We start with an 83-residue minibinder, modelled against a bacterial target, the spermatogenesis-associated protein 20-like TRX domain-containing protein.

Here is the target: MTNRLATESSPYLRQHADNPVDWYPWSDEAFRRAREENRPILLSVGYAACHWCHVMAHESFENPRIASLMNERYVSIKVDRQERPDIDEIYQQVSQMMGQGGGWPLTVFLTPQGEPFFGGTYFPRTIAMAAPRSRAC

And here is the starting binder: MEKFSSEENMNPLAVMVFIDDLTGSDKAAILVVKEFIKANIEHKQPAKLDYDEDEEIVEIFIVRNGEEYVIAEYDVKDLKKLQ

Predicted starting complex, target first:
């Protein structure tokens, strides 16, 4: 099964058309579905030559188990920064204003109404589980 | 700059993946991430997730003025019972 990126003109977007994630382009359909189904939006911004965008895709978006969770919980939108530098610039600023860094790949989470509530960049799955909570003084 | 720890802000996707890996339960992952997202929106700041391996407790908390405020706690044994 292919997702909605298959017919996009961006080569970066098309290379993700066979991901198990049900990616939408930035589109009225995506935002309408998020509102109607009351699902938060996962907004992923990258570009074709981005090394870490490729690494993140292999670790997360090509994994069927992770994709299944994403498809159940989110409306997922993928943006090529080279095609939409206006969107990239806005959400880079949003992530930095929220104190959550910038750069690529950029992952920003929006409410079903489109309001950002969490920003950030690359998230390596294996490293995120390395540090337990400390309760000592 | 490549340092990742439990004190960094886990994003909602990371939270969902972490709970799924920890429990083997997609229902547990959805339950916890829904509360995590709610906490972020309600408090208008990044919520944090902590896992105490010794006690097998997952906590969602925020930090205000250097103090931790627990929003939710989950016993991992209870989470694993969700199918």
């Amino acid at each position: 099964m292919t997702n909605r990126l298959a017919t996009e003109s961006s080569p970066y977007l098309r290379q993700h058309a066979d991901n198990p994630v049900d990616w939408y382009p930035w589109s009225d359909e995506a935002f309408r579905r998020a509102r109607e189904e009351n699902r938060p939006i996962l907004l992923s911004v990258g570009y074709a030559a981005c090394h870490w965008c490729h690494v993140m895709a292999h670790e997360s978006f090509e994994n069927p188990r992770i994709a299944s969770l994403m498809n159940e919980r989110y409306v997922s939108i993928k943006v090529d920064r080279q095609e939409r530098p206006d969107i990239d610039e806005i959400y880079q600023q949003v992530s930095q204003m929220m104190g959550q860094g910038g750069g690529w790949p950029l992952t920003v989470f929006l409410t079903p109404q489109g309001e950002p509530f969490f920003g950030g960049t690359y998230f390596p799955r294996t490293i995120a589980m390395a540090a337990p909570r400390s309760r000592a003084c | 700059m490549e340092k990742f720890s439990s004190e960094e802000n886990m994003n909602p996707l990371a939270v969902m993946v972490f709970i799924d890996d920890l429990t083997g339960s997609d229902k547990a992952a959805i339950l916890v991430v829904k509360e995590f997202i709610k906490a972020n929106i309600e408090h208008k700041q990044p919520a944090k997730l902590d896992y105490d391996e010794d006690e097998e407790i997952v906590e969602i908390f925020i930090v205000r003025n250097g103090e931790e405020y627990v929003i939710a706690e989950y016993d991992v044994k209870d989470l694993k019972k969700l199918q």

The binder rests mainly on two helices. The first lays Pro12, Leu13, Met16 and Val17 across a hydrophobic patch that includes target Ile66, Met70, Phe109 and Phe118, while binder Asp20 and Asp21 pair with target Arg65 and Arg125. The second helix runs past target Arg73 toward Phe117. Off to the side, acidic residues on the binder's strands meet target Arg133 and Arg135.

Each design makes one or two replacements in the parent, the best binder so far. All the structures and binding effects are computed, and none has been tested by experiment.

## Design 1: V33E

We look first at V33E, and the predicted call is much stronger binding. In the binder's second helix, Val33 simply leans against target Arg73. Glutamate keeps that contact and adds a salt bridge to the arginine and a hydrogen bond to target Tyr74. The binder shifts, and its backbone hydrogen bond to that tyrosine passes from Pro12 to Leu13. Giving two polar target side chains a partner probably explains the gain. This becomes the parent.

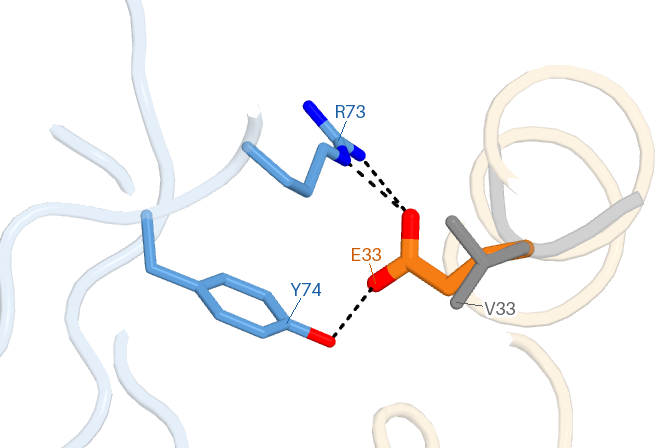
V33E beside target Arg73 and Tyr74, with the old side chain gray, the new one orange and target residues blue. Dashes in these pictures mark polar contacts in a single prediction; the description keeps to bonds found in a majority of the models.

## Design 2: D20Q and I41F

Per the model, D20Q with I41F probably impairs recognition of the target. In the first helix, Gln20 trades a salt bridge with target Arg65 for a hydrogen bond. In the second, Phe41 meets target Thr111 and Phe117, as isoleucine does. The binder moves, and its Asp21 loses the salt bridge to target Arg125. Either lost charge or added bulk could be responsible.

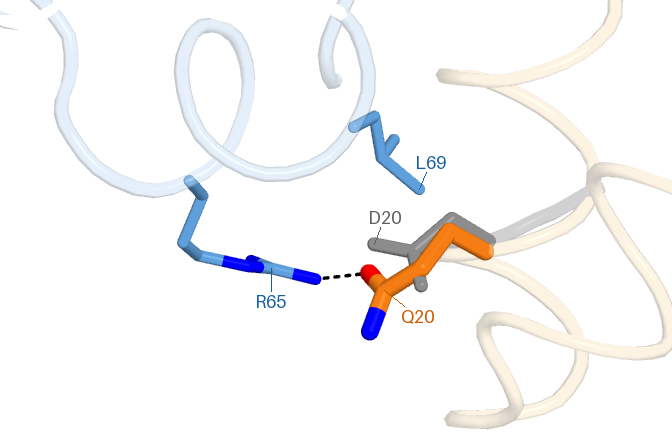
D20Q next to target Arg65 and Leu69.

## Design 3: E2Q and F18V

With E2Q and F18V, predicted affinity is diminished versus the parent. Binder Glu2, in the opening loop, only grazes target Ser134, and glutamine finds no lasting partner. In the first helix, Phe18 brushes target Met129, whereas valine brushes Ile127. The binder resettles, gaining contacts with target Arg133 and losing the bridge to Arg125. Such faint contacts at the replaced positions leave the decline largely unexplained.

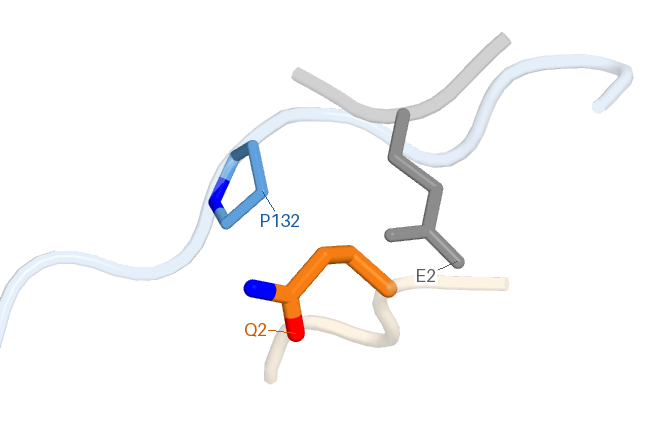
E2Q near target Pro132, with the old binder laid onto the new pose.

## Design 4: M1K and I41Y

Put M1K and I41Y on the binder, and modelled binding goes down. The binder's first residue has no stable contact either way. Tyr41 keeps isoleucine's neighbours, target Thr111 and Phe117, but the pose changes. Both designs with a ring here have now fared worse, which suggests that the site prefers a smaller aliphatic side chain, although neither tests the ring alone.

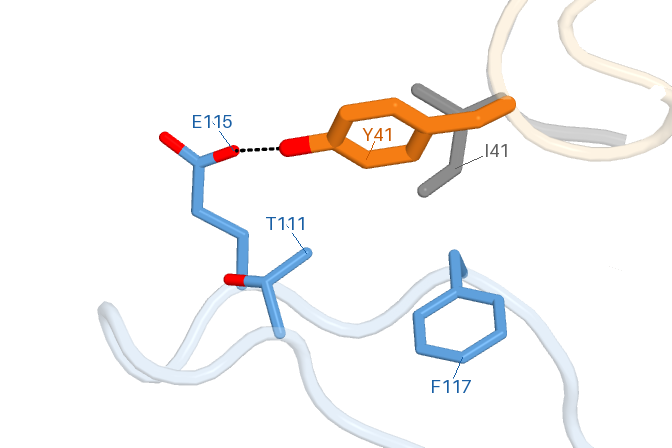
I41Y among target Thr111, Glu115 and Phe117.

## Design 5: M1I and P12A

Introduce M1I and P12A, and what you get is a large predicted decline in binding. In the parent, Met1 has no regular partner, while Pro12 starts the first helix against target Phe109 and Phe118. The new binder cannot be placed reliably, so we have no contacts to compare. Losing proline's rigid ring from that aromatic surface is the likelier cause, but that is an inference.

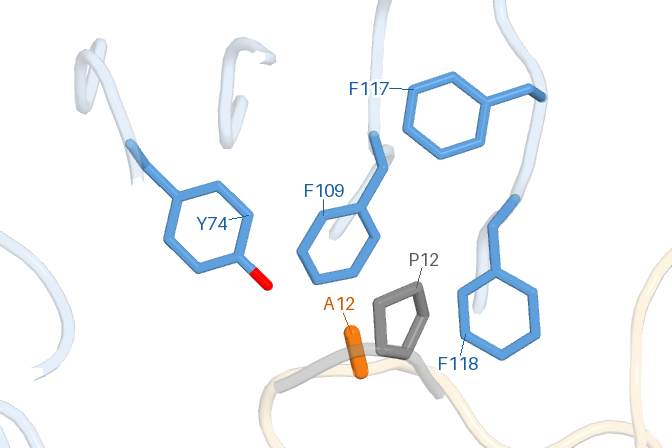
P12A with target Tyr74, Phe109, Phe117 and Phe118.

## Design 6: K3A

Next we look at K3A, and the prediction is essentially unchanged binding. Lys3, in the binder's opening loop, has no firm hold on the target, and alanine just skims target Phe123. The bridge from binder Asp21 to target Arg125 disappears without evident cost, so its loss alone probably does not explain the earlier declines. We keep the parent.

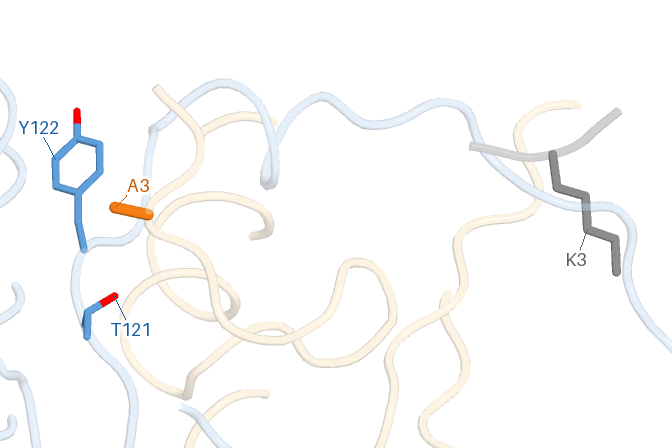
K3A near target Thr121 and Tyr122, with the old binder superimposed on the new pose.

## Design 7: K3S

According to the model, K3S probably leaves recognition intact. Serine, like lysine, makes no sustained target contact, and a new touch between binder Met10 and target Ala128 brings no clear benefit. This loop position seems to need neither lysine's length nor its charge.

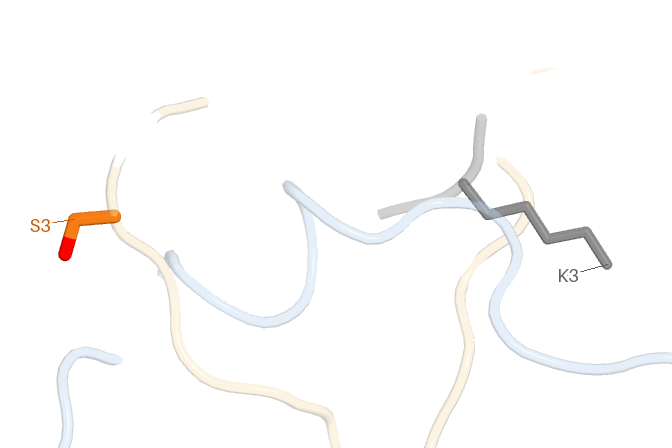
K3S, with the old binder overlaid on the new pose and no target residue near enough to draw.

## Design 8: N9Y

For N9Y, predicted affinity stays about where the parent has it. Asn9, in the loop before the binder's first helix, lies against target Phe123. Tyrosine instead reaches target Gln100 and Phe118 as the binder shifts. One set of contacts appears to substitute for another, and the tyrosine is not carried forward.

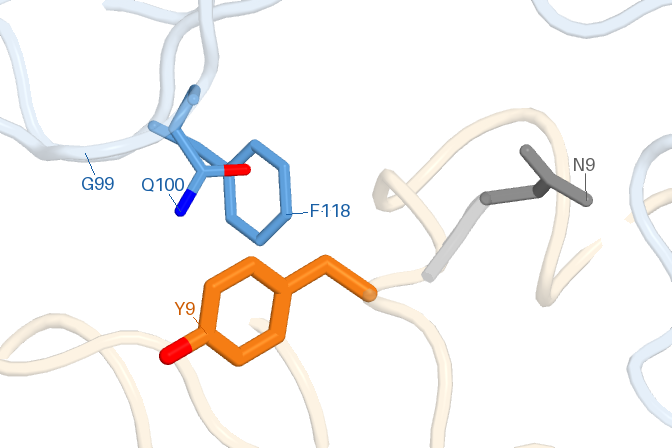
N9Y with target Gly99, Gln100 and Phe118, the old binder laid onto the new pose.

## Design 9: M1E and D20Q

With M1E and D20Q on the binder, computed binding is flat against the parent. Its first residue still engages nothing consistently. Gln20 stays against target Leu69, but the salt bridges to target Arg65 and Arg125 both go. Since D20Q is tolerated here, suspicion for the decline in design 2 falls more on I41F.

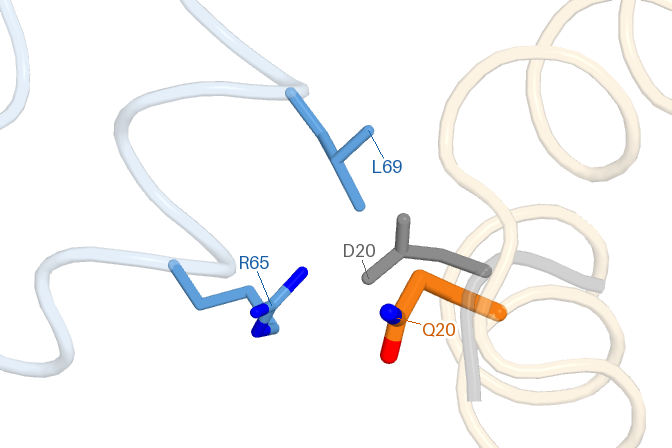
D20Q alongside target Arg65 and Leu69.

## Design 10: A14Q and K34D

Introduce A14Q and K34D, and you get a predicted improvement in binding. Ala14, in the parent's first helix, has no persistent contact, whereas glutamine reaches target Phe123 and hydrogen-bonds to the backbone of Pro124. In the second helix, Asp34 turns a close approach of like charges into a salt bridge with target Arg73. The pose adjusts, bringing binder Leu13 against target Phe123 too. Either replacement could help, and both enter the new parent.

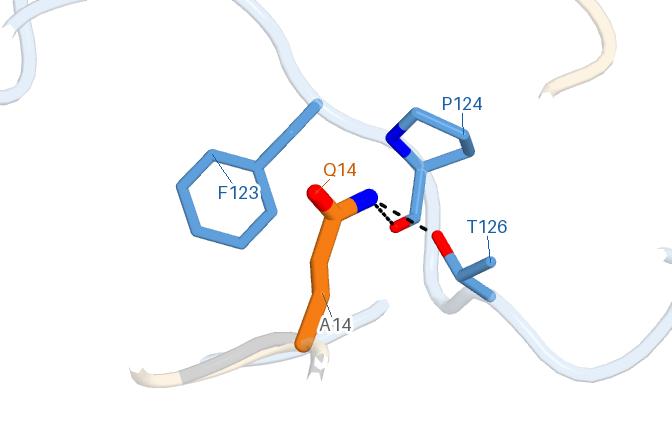
A14Q beside target Phe123, Pro124 and Thr126.

## Design 11: S5I

Now we look at S5I, where the predicted call is reduced binding. Ser5, in the binder's opening loop, has no regular partner, and isoleucine makes only glancing contact with target Arg135. Meanwhile the binder shifts, and its Leu13 loses target Leu42. A marginal touch at the edge may be poor compensation for hydrophobic packing at the centre.

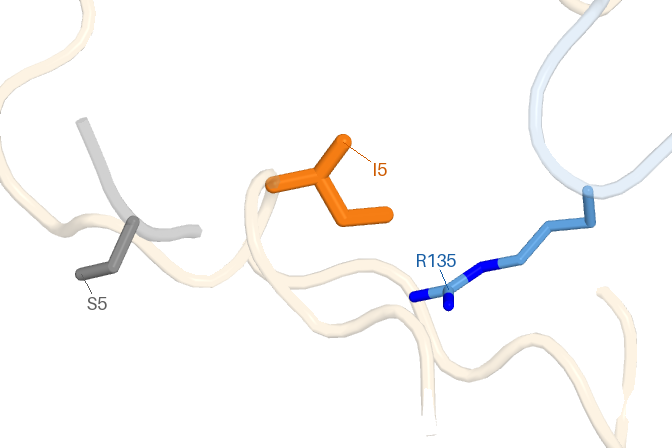
S5I near target Arg135, with the old binder superimposed on the new pose.

## Design 12: P12V

Per the model, P12V probably impairs recognition severely. Valine still meets target Phe109 and Phe118 and even adds Tyr74. But the binder moves, and although its Asp21 gains a bridge to target Arg65, its Leu13 no longer nestles against that tyrosine. This time the proline replacement stands alone. Its ring shape and backbone constraint plausibly seat the helix in a way that neither valine nor alanine reproduces.

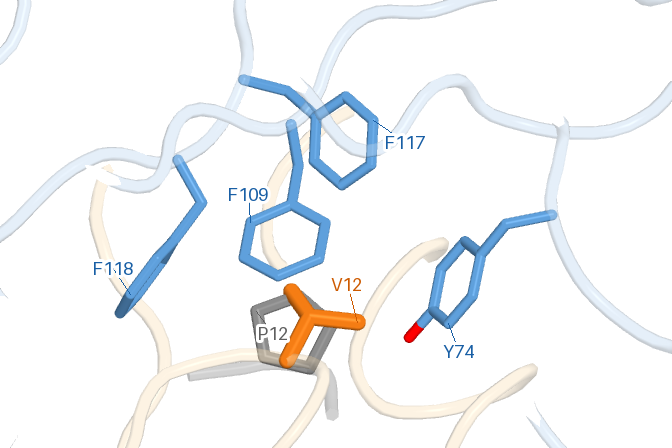
P12V among target Tyr74, Phe109, Phe117 and Phe118.

## Design 13: E7Y and D34K

With E7Y and D34K, predicted affinity is improved over the parent. In the binder's opening loop, Glu7 has no settled contact, while tyrosine rests on target Ala130. Restoring Lys34 gives up the salt bridge and again puts a positive charge near target Arg73. The tyrosine is the more plausible source of the gain, though it is not tested alone, and that bridge appears dispensable. This becomes the parent.

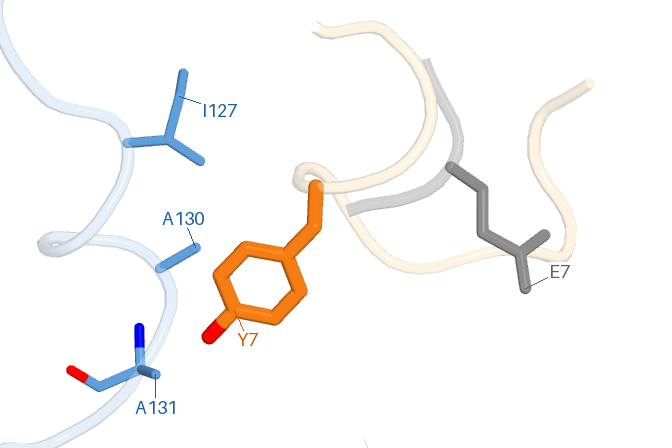
E7Y with target Ile127, Ala130 and Ala131, the old binder overlaid on the new pose.

## Design 14: N11A and F36L

N11A and F36L on the binder take expected binding below the parent's. Just before the first helix, Asn11 touches target Phe109 and Phe118; alanine exchanges Phe109 for Phe123. In the second helix, Leu36 loses phenylalanine's contact with target Phe118, and binder Ile37, Asn40 and Ile41 also shed contacts. That helix seems to loosen, though we cannot apportion the blame.

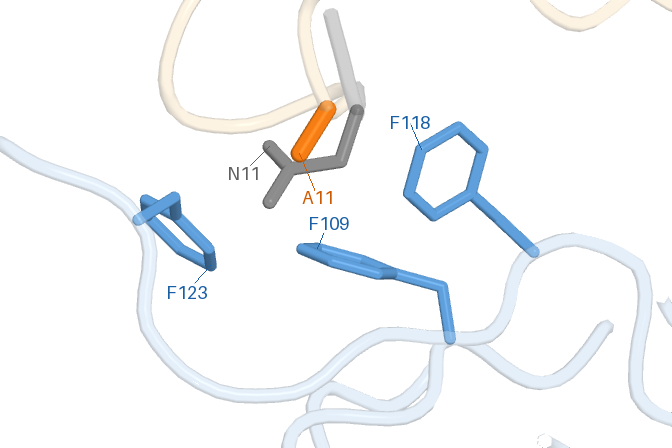
N11A beside target Phe109, Phe118 and Phe123.

## Design 15: N40M

Introduce N40M, and you get no real shift in predicted binding. Late in the binder's second helix, methionine keeps asparagine's contact with target Phe118 and adds Phe117. A flexible nonpolar side chain should suit those rings, but binder Phe36 loses target Phe118, so the effects may cancel. The parent stays.

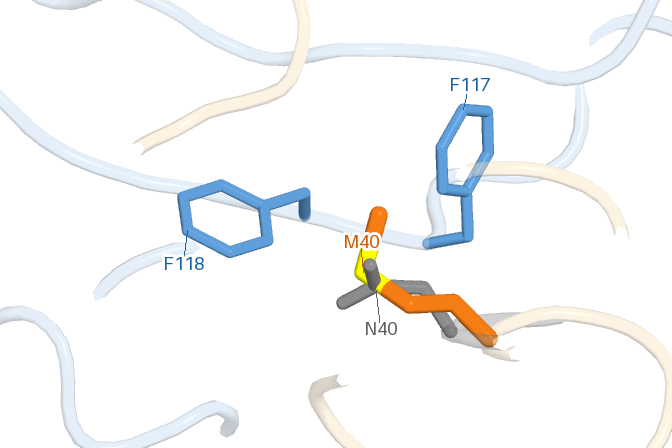
N40M next to target Phe117 and Phe118.

## Design 16: K34R and I37V

We turn to K34R with I37V, and the predicted call is little change in binding. Both lie in the binder's second helix. Arginine, like lysine, sits against target Arg73 despite their shared charge. Valine, one carbon smaller than isoleucine, keeps target Phe117 but loses Pro40, a contact that seems expendable here.

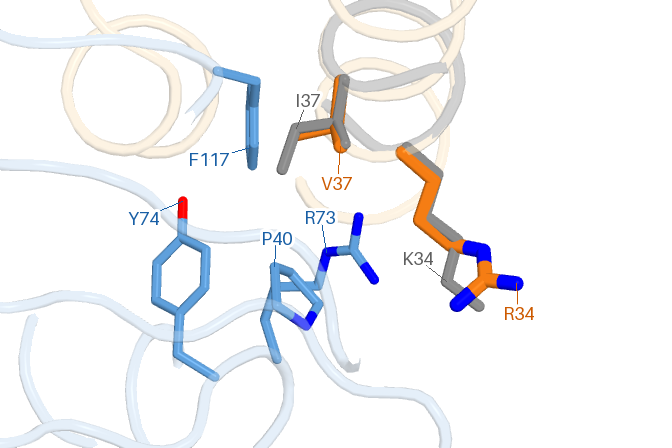
I37V and K34R with target Pro40, Arg73, Tyr74 and Phe117.

## Design 17: N11T and F36L

The model says that N11T with F36L probably impairs recognition. Binder Thr11 retains target Phe109 and Phe118 and adds Phe123, and binder Gln14 regains its hydrogen bond to the target backbone. Yet binder Leu36 and Asn40 again lose target Phe118. The shared F36L is the natural suspect, perhaps through lost aromatic packing, but both designs also remove Asn11.

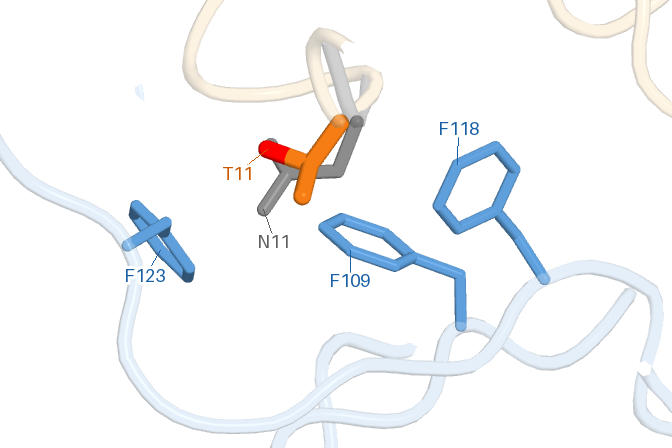
N11T among target Phe109, Phe118 and Phe123.

## Design 18: I30H

For I30H, the parent's predicted affinity is roughly retained. Ile30, in the binder's second helix, lies against target Glu72. Histidine keeps that contact, reaches target Leu69 and hydrogen-bonds to its backbone. The cost of taking a polar group out of water may offset the new bond, and the parent stands.

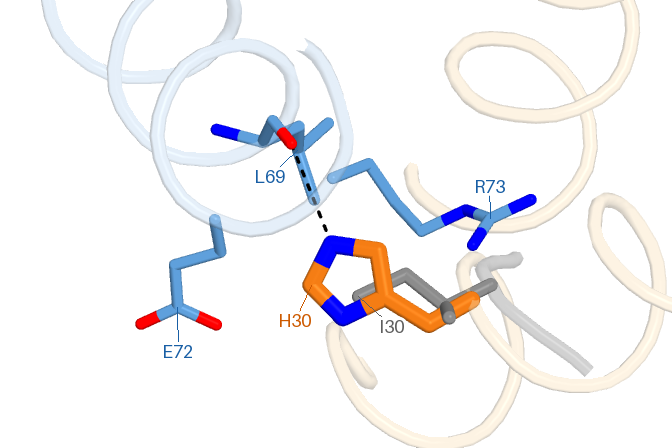
I30H beside target Leu69, Glu72 and Arg73.

## What this target wants

The best of the series is design 13, predicted to bind far better than the start. It carries E7Y, A14Q and V33E, with lysine back at position 34.

Its sequence is: MEKFSSYENMNPLQVMVFIDDLTGSDKAAILVEKEFIKANIEHKQPAKLDYDEDEEIVEIFIVRNGEEYVIAEYDVKDLKKLQ

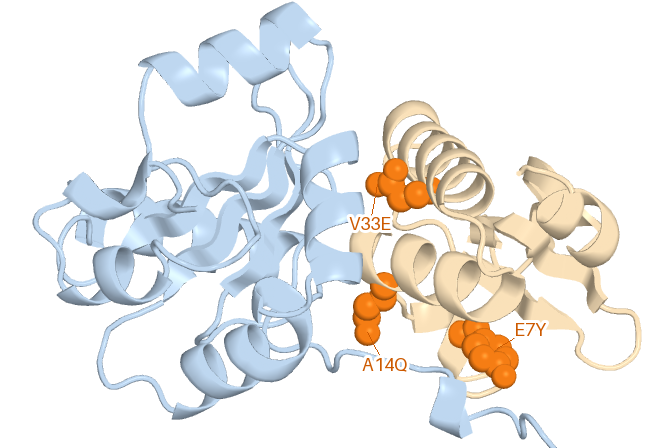
The whole final complex, with the target pale blue, the binder pale orange and side chains that differ from the start as orange spheres.

The predictions favor a hydrophobic first helix face, with binder Pro12 against target Phe109 and Phe118, and binder Leu13, Met16 and Val17 covering the adjoining patch, though those three are never varied. They also favor glutamate at binder position 33, facing target Arg73 and Tyr74, the clearest single gain. Glutamine at 14 and tyrosine at 7 extend the binder's reach, with support only from paired replacements.

Paired designs likewise favor keeping binder Asn11 and aromatic Phe36 beside target Phe118, and aliphatic Ile41 beside target Thr111 and Phe117. Binder positions 3, 9, 20, 30, 34, 37 and 40 appear to allow some variation.

Above all, the predictions argue against replacing binder Pro12. They also disfavor isoleucine at position 5 and, less certainly, a ring at 41 or leucine at 36. On this target, an extra contact seems worth little if it unsettles the packing of the two helices.